The target, a tRNA methyltransferase from Bacillales (possibly one domain of it): MKIFENIINHKVSTITTEELLKYAKQFQISINQTQAKQIANYLRGKQVNIFQDSERSKIIKEIAKIAGPDTAREVNKLFMQFTK
The starting design, an antibody Fv, heavy chain followed by light chain: VH: QVQLVQSGAEVKKPGASVKVSCKASGYTSTPTLFHWVRQAPGQGLEWMGYILYPIDYVEYNQKFKDRVTMTRDTSTSTVYMELSSLRSEDTAVYYCARLFVLRQDKLYWGQGTLVTVSS VL: DVVMTQSPLSLPVTLGQPASISCRSSQSLLDDDGDYSLHWFQQRPGQSPRRLIYKASNRDSGVPDRFSGSGSGTDFTLKISRVEAEDVGVYYCSQFSLKGTTFGGGTKVEIK

The starting antibody sits on a helical face of the target. At its center are the target's greasy side chains F4, I7 and I8. To one side lie K22, Y23, Q26 and F27, and to the other the chain's end, Q81 through K84, with M1 and K2 near the antibody's light chain. Heavy-chain CDR-H2 does much of the work: L52 and Y57 pack against I7, I55 against Y23, P54 against F27 and F82, and D56 pairs with K22. CDR-H1 and CDR-H3 reach F4 and the chain's end, while the light chain covers K2, I3, F4 and I7. Everything said here about contacts and binding is what a structure prediction model expects, not a measurement, and real binding may differ. Residues are numbered sequentially along each antibody chain. Each trial is compared with the current lead, the best design so far.

## Trial 1: heavy-chain D56S

The change is D56S in CDR-H2. In the starting design, D56 forms a salt bridge with the target's K22 and a hydrogen bond to Y23. Serine is smaller and still polar, but has no charge.

The variant is predicted to bind worse, so the starting design remains the current lead. The model cannot place S56 reliably against the target. The likely reason is the lost negative charge, which leaves K22 without its partner.

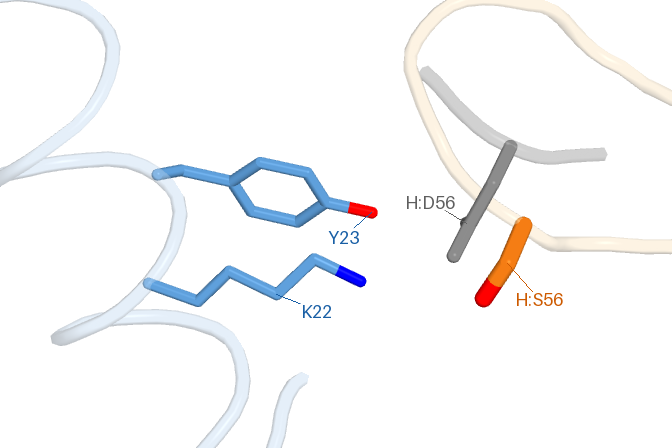
Close-up of heavy-chain D56S with target residues K22 and Y23; the old side chain is gray, the new one orange and the target blue. Only one of the repeated predictions is pictured each time, with dashes for its possible hydrogen bonds; the text follows the consensus of the predictions, so the two can differ.

## Trial 2: heavy-chain F100A

The change is F100A in CDR-H3, which cuts a large aromatic ring down to a methyl group. F100 has no lasting contact with the target in the current lead, although its neighbors V101 and L102 do.

The calculation sees essentially no difference, and the lead is unchanged. A100 makes no steady contact either, which fits a side chain that contributes little directly to the interface.

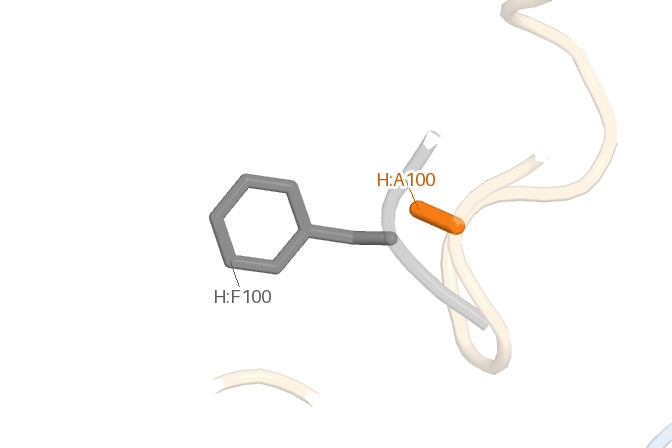
Close-up of heavy-chain F100A, with no target residue close enough to be drawn.

## Trial 3: heavy-chain L52F

The change is L52F in CDR-H2. L52 packs on the target's I7, in the greasy center of the site. Phenylalanine is also hydrophobic, but larger and aromatic.

The two designs come out about level, and L52 stays in the lead. F52 now reaches F4, I7 and I8, and light-chain F96 picks up I3. Against that, heavy-chain S29 loses its hydrogen bond to Q81, D56 loses the one to Y23, and L102 no longer packs on T83. The gains and losses may roughly cancel.

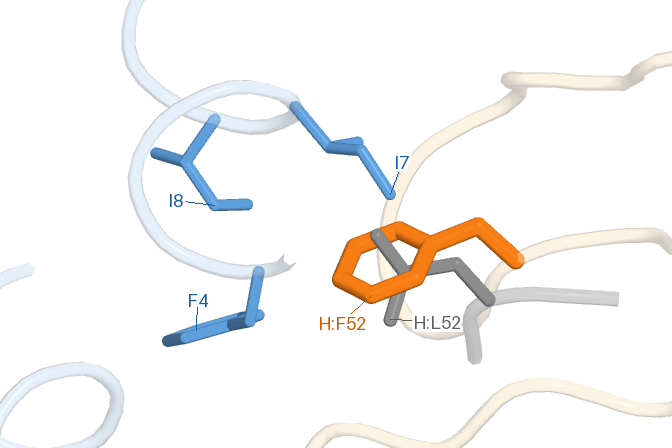
Close-up of heavy-chain L52F with target residues F4, I7 and I8.

## Trial 4: heavy-chain D56E

The change is D56E, at the position that pairs with K22 and hydrogen-bonds to Y23. Glutamate carries the same negative charge on a side chain one carbon longer.

This variant is disfavored by the calculation and is not carried forward. E56 has no dependable placement in the model. Since the charge is preserved, the extra length is the probable problem: this spot seems to want an acid of aspartate's size.

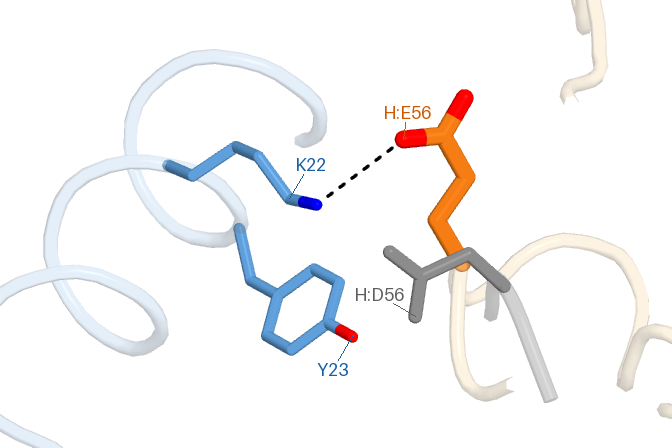
Close-up of heavy-chain D56E with target residues K22 and Y23.

## Trial 5: heavy-chain L52D

The change is L52D, which puts a negative charge where leucine packs on I7.

It is predicted to bind more weakly, and the lead stands. D52 is not placed with any certainty. A charged side chain is probably a poor match for the greasy surface formed by F4, I7 and I8, where phenylalanine costs nothing.

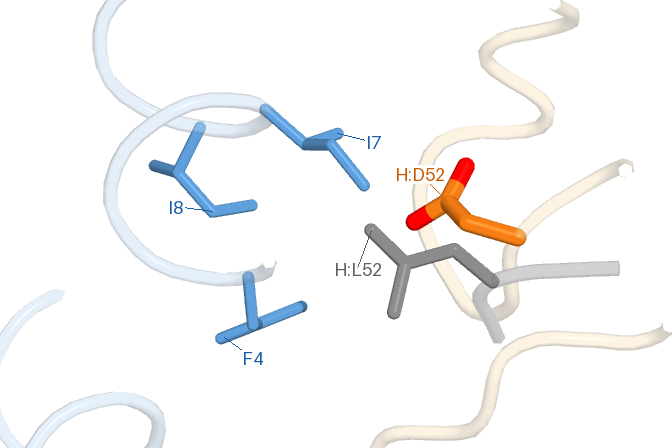
Close-up of heavy-chain L52D with target residues F4, I7 and I8.

## Trial 6: light-chain L98D

The change is L98D in CDR-L3. L98 packs on the target's I3 and I7, so this too swaps a greasy side chain for an acid.

Here the variant is predicted to bind better, and it becomes the current lead. D98 still packs on I3 but gives up I7. No new contact is listed that would account for the gain, so the reason stays open.

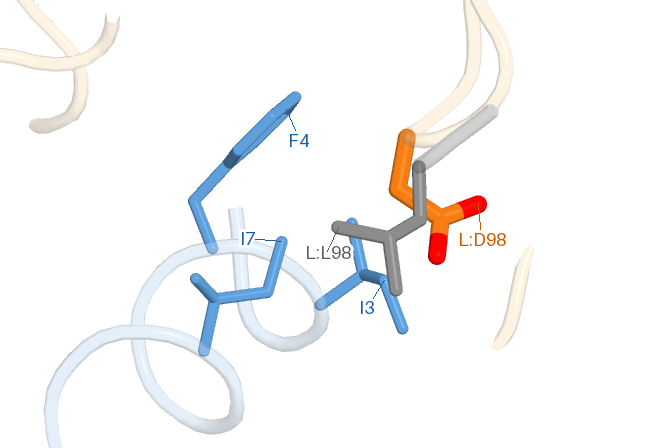
Close-up of light-chain L98D with target residues I3, F4 and I7.

## Trial 7: heavy-chain D56I

The change is D56I, made on the lead that now carries light-chain D98. D56 holds its salt bridge with K22. Isoleucine is bulkier, hydrophobic and uncharged.

The variant is predicted to bind far more weakly and is dropped. The model finds no reliable position for I56. A greasy side chain cannot answer the charge on K22, which is the likeliest cause.

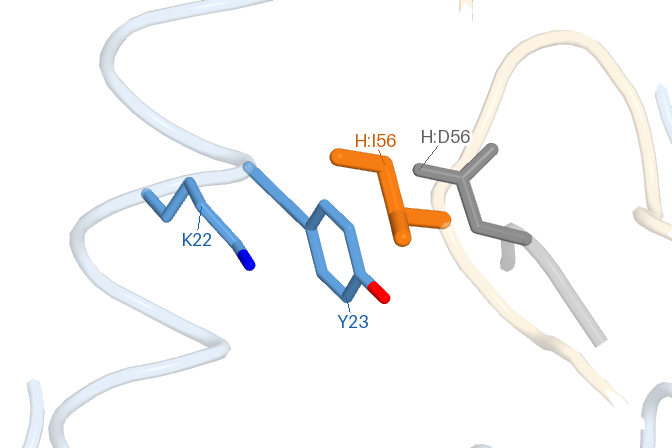
Close-up of heavy-chain D56I with target residues K22 and Y23.

## Trial 8: heavy-chain Y50S

The change is Y50S, at the start of CDR-H2. Y50 only grazes the target's I7, and serine removes its whole aromatic ring.

The calculation disfavors the change, and Y50 stays. S50 has no steady contact with the target, while heavy-chain P31 and L52 both gain packing on F4. Those gains do not make up the difference, perhaps because the tyrosine's bulk matters more than its slight contact suggests.

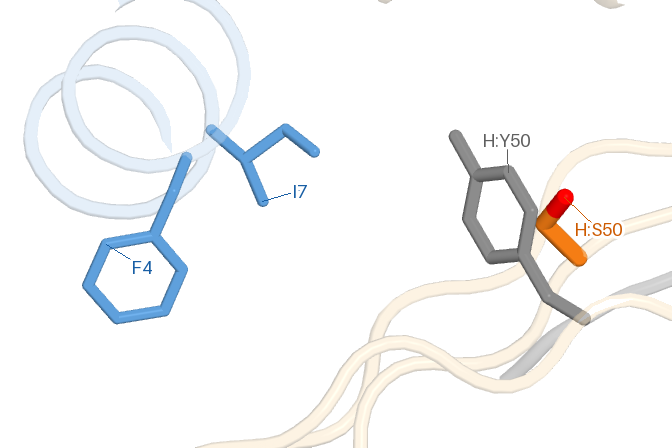
Close-up of heavy-chain Y50S with target residues F4 and I7.

## Trial 9: heavy-chain S29N, L52F and L102K with light-chain D33L

Four changes come together. In the current lead, heavy-chain S29 hydrogen-bonds to Q81, L52 packs on I7, and L102 packs on T83 and K84. Light-chain D33 packs on K2 and hydrogen-bonds to its backbone.

The combination ranks level with the lead, which is kept. N29 loses the contact with Q81. F52 again spreads over F4, I7 and I8. K102 packs on Q81 and K84 and hydrogen-bonds to the backbone of Q81, and light-chain L33 packs on K2 and E5. Heavy-chain Y50 also gains packing on I3 and I7, and D56 gains a backbone hydrogen bond to Y23. Gains and losses may offset each other, but the separate effects cannot be told apart.

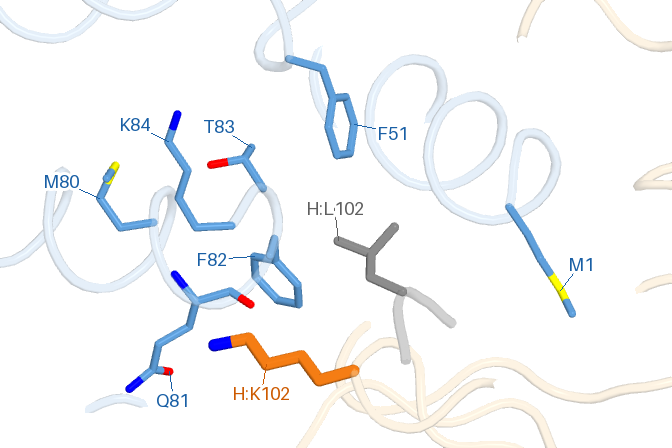
Close-up of heavy-chain L102K with target residues including Q81, T83 and K84.

## Trial 10: heavy-chain Y57N

The change is Y57N, near the middle of CDR-H2. Y57 packs on I7, and asparagine replaces its ring with a small, polar, uncharged group.

The variant is predicted to bind worse and goes no further. N57 still packs on I7, and P31, Y50 and L52 of the heavy chain even gain contacts with F4 or I7. The contact list therefore does not explain the loss, though less hydrophobic surface at position 57 may play a part.

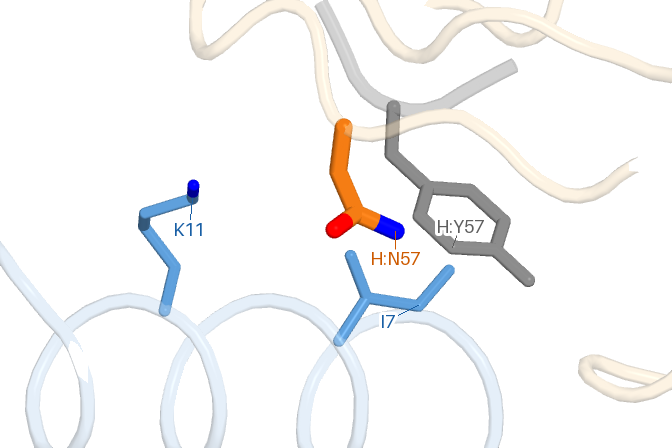
Close-up of heavy-chain Y57N with target residues I7 and K11.

## Trial 11: heavy-chain D56G

The change is D56G, which removes the side chain that forms the salt bridge with K22.

The predicted binding is far worse, so D56 remains. G56 has no trustworthy placement. With no side chain there is nothing to pair with K22, and glycine's added flexibility may also hurt the loop.

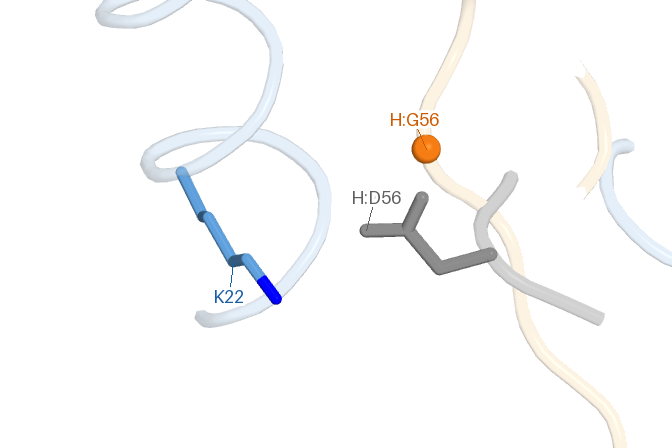
Close-up of heavy-chain D56G with target residue K22.

## Trial 12: heavy-chain V101P

The change is V101P in CDR-H3. V101 packs on the target's F4. Proline is also nonpolar, but its ring stiffens the backbone.

The variant is favored by the calculation and becomes the current lead. P101 still packs on F4, and heavy-chain P31 and L52 now do so as well. A stiffer loop that holds its shape against F4 is a plausible reason.

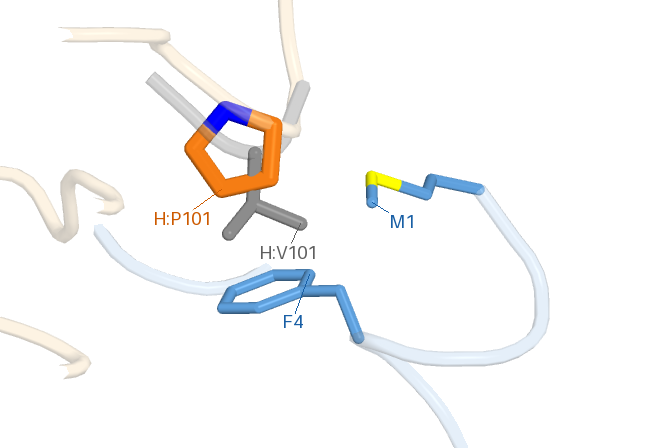
Close-up of heavy-chain V101P with target residues M1 and F4.

## Trial 13: heavy-chain I55T

The change is I55T in CDR-H2. I55 packs on Y23, and threonine is similarly branched but smaller and partly polar.

The design is predicted to bind much worse, and the lead does not change. T55 still touches Y23 and adds F82, while neighboring P54 loses F82. So large a drop is more than these contacts explain. The loss of greasy surface beside Y23 is a reasonable suspect.

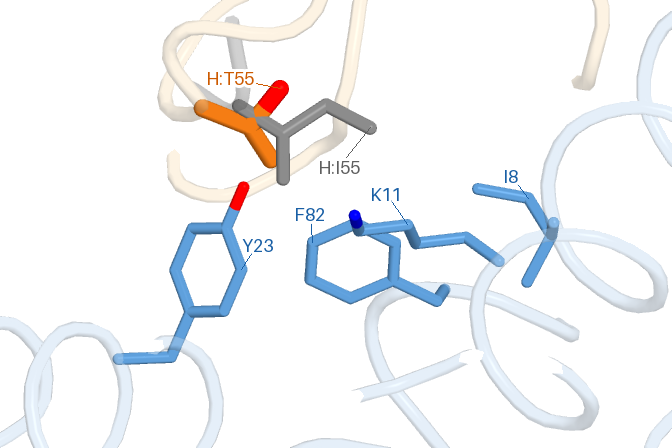
Close-up of heavy-chain I55T with target residues I8, K11, Y23 and F82.

## Trial 14: heavy-chain P31Y, L33I and P101S with light-chain F96V

Four changes are made at once. In the current lead, heavy-chain P31 packs on F4 and F82, L33 on M1, and P101 on F4, while light-chain F96 packs on M1 and I3.

Together they are disfavored by a wide margin, and none is kept. The antibody shifts on the target. Y31 moves to Q81 and F82, I33 and light-chain V96 to F4, and S101 only brushes M1. Heavy-chain R103 gains K84, but S29 loses its hydrogen bond to Q81. Smaller or more polar side chains around M1 and F4 may loosen the packing, though no single change can be blamed.

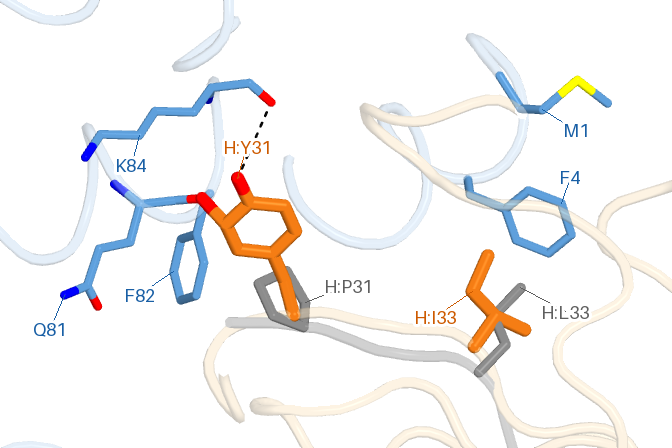
Close-up of heavy-chain P31Y and L33I with target residues M1, F4, Q81, F82 and K84.

## Trial 15: heavy-chain D105E

The change is D105E, late in CDR-H3. D105 has no steady contact with the target, and glutamate keeps its charge while adding one carbon of length.

The variant is predicted to bind far better and becomes the current lead. E105 now packs on M1, as does heavy-chain L99, and I55 adds F27. S29 trades its hydrogen bond to Q81 for packing on the same residue. The longer side chain probably lets position 105 reach the target, though that alone may not account for so large a gain.

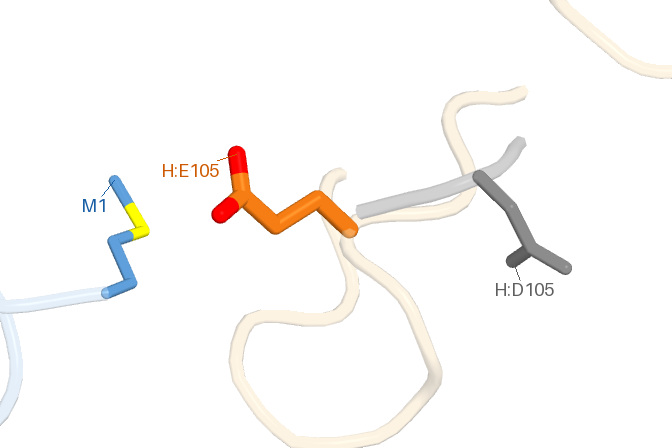
Close-up of heavy-chain D105E with target residue M1, the old binder laid onto the new pose.

## Trial 16: heavy-chain T32S, Y57D and Q104E with light-chain D32E

Four changes come together again. Heavy-chain Y57 packs on I7, T32 and Q104 have no steady contact, and light-chain D32 just grazes K2.

The set is predicted to bind more tightly, and all four changes enter the current lead. D57 packs on K11 and forms a salt bridge with it, and light-chain E32 packs on K2. S32 and E104 on the heavy chain still lack steady contacts. S29 loses its packing on Q81, P31 its packing on F4, and R103 its hydrogen bond to the backbone of K84. The new charge pairing at K11 is the most visible candidate for the gain, but the other three changes cannot be ruled out.

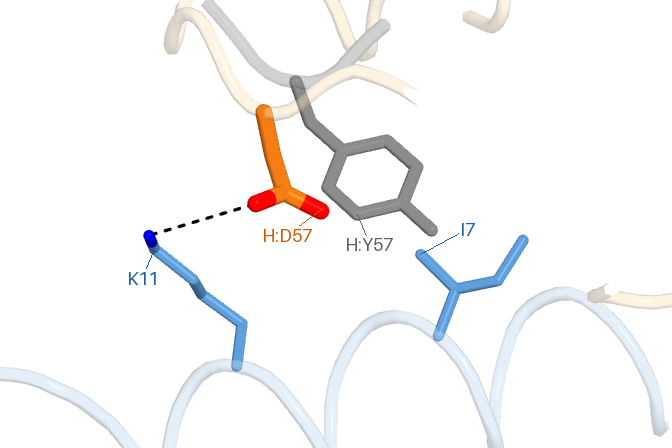
Close-up of heavy-chain Y57D with target residues I7 and K11.

## Trial 17: heavy-chain D56I

The change is D56I once more, now on a lead that has D57 beside it. D56 forms its salt bridge with K22 and a hydrogen bond to Y23.

It is predicted to bind worse, though by less than in trial 7, and D56 stays. I56 has only marginal contact with Y23. As before, the missing charge opposite K22 is the likely cause.

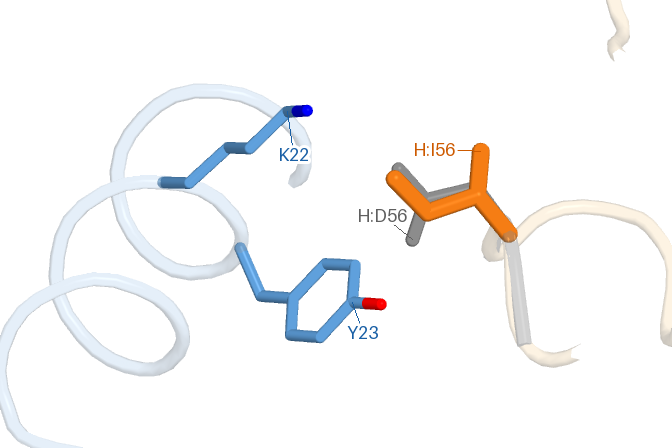
Close-up of heavy-chain D56I with target residues K22 and Y23.

## The final design

The best design overall is the one from trial 16, predicted to bind far better than the start. It carries heavy-chain T32S, Y57D, V101P, Q104E and D105E, and light-chain D32E and L98D: VH: QVQLVQSGAEVKKPGASVKVSCKASGYTSTPSLFHWVRQAPGQGLEWMGYILYPIDDVEYNQKFKDRVTMTRDTSTSTVYMELSSLRSEDTAVYYCARLFPLREEKLYWGQGTLVTVSS VL: DVVMTQSPLSLPVTLGQPASISCRSSQSLLDEDGDYSLHWFQQRPGQSPRRLIYKASNRDSGVPDRFSGSGSGTDFTLKISRVEAEDVGVYYCSQFSDKGTTFGGGTKVEIK

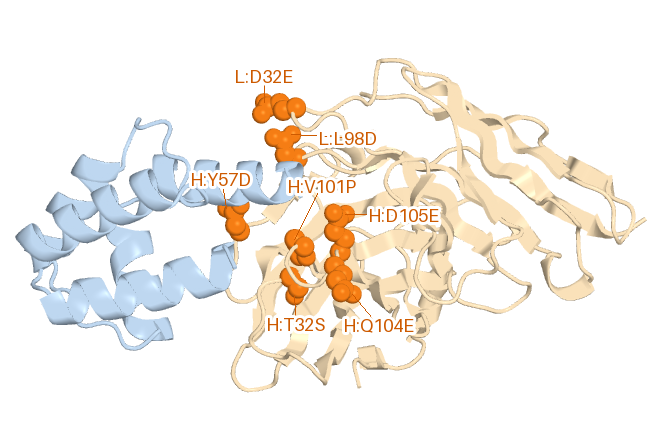
The whole final complex, target pale blue and binder pale orange, with the side chains that differ from the start as orange spheres.

## What this target wants from a binder

The predictions favor a binder that covers the target's greasy center and meets the lysines beside it with well-placed acids. The clearest demand is at heavy-chain position 56, opposite K22. Serine, glutamate, glycine and isoleucine all rank below aspartate, so both charge and size appear to matter.

Elsewhere in CDR-H2, position 52 wants a hydrophobic side chain: leucine and phenylalanine look equivalent, while aspartate is disfavored. Position 55 favors isoleucine over threonine, and position 50 favors tyrosine over serine. At position 57, asparagine ranks below tyrosine. Aspartate there gains a salt bridge with K11, but it was only tried alongside three other changes, so its own value is likely rather than shown.

In CDR-H3, proline at 101 is preferred to valine against F4, and glutamate at 105 is strongly preferred to aspartate, with new packing on M1. Position 100 tolerates alanine, so it is a poor place to look for gains. On the light chain, aspartate at 98 is preferred to leucine for reasons the contacts leave unclear.

What to avoid is losing the acid opposite K22, putting a charge at heavy-chain position 52, or trimming I55. Changing several residues around M1 and F4 at once also looks risky, although the one such trial cannot say which change did the harm. Acids are neither good nor bad here in general: the same leucine-to-aspartate swap is disfavored at heavy-chain 52 and favored at light-chain 98, so each position has to be judged on its own.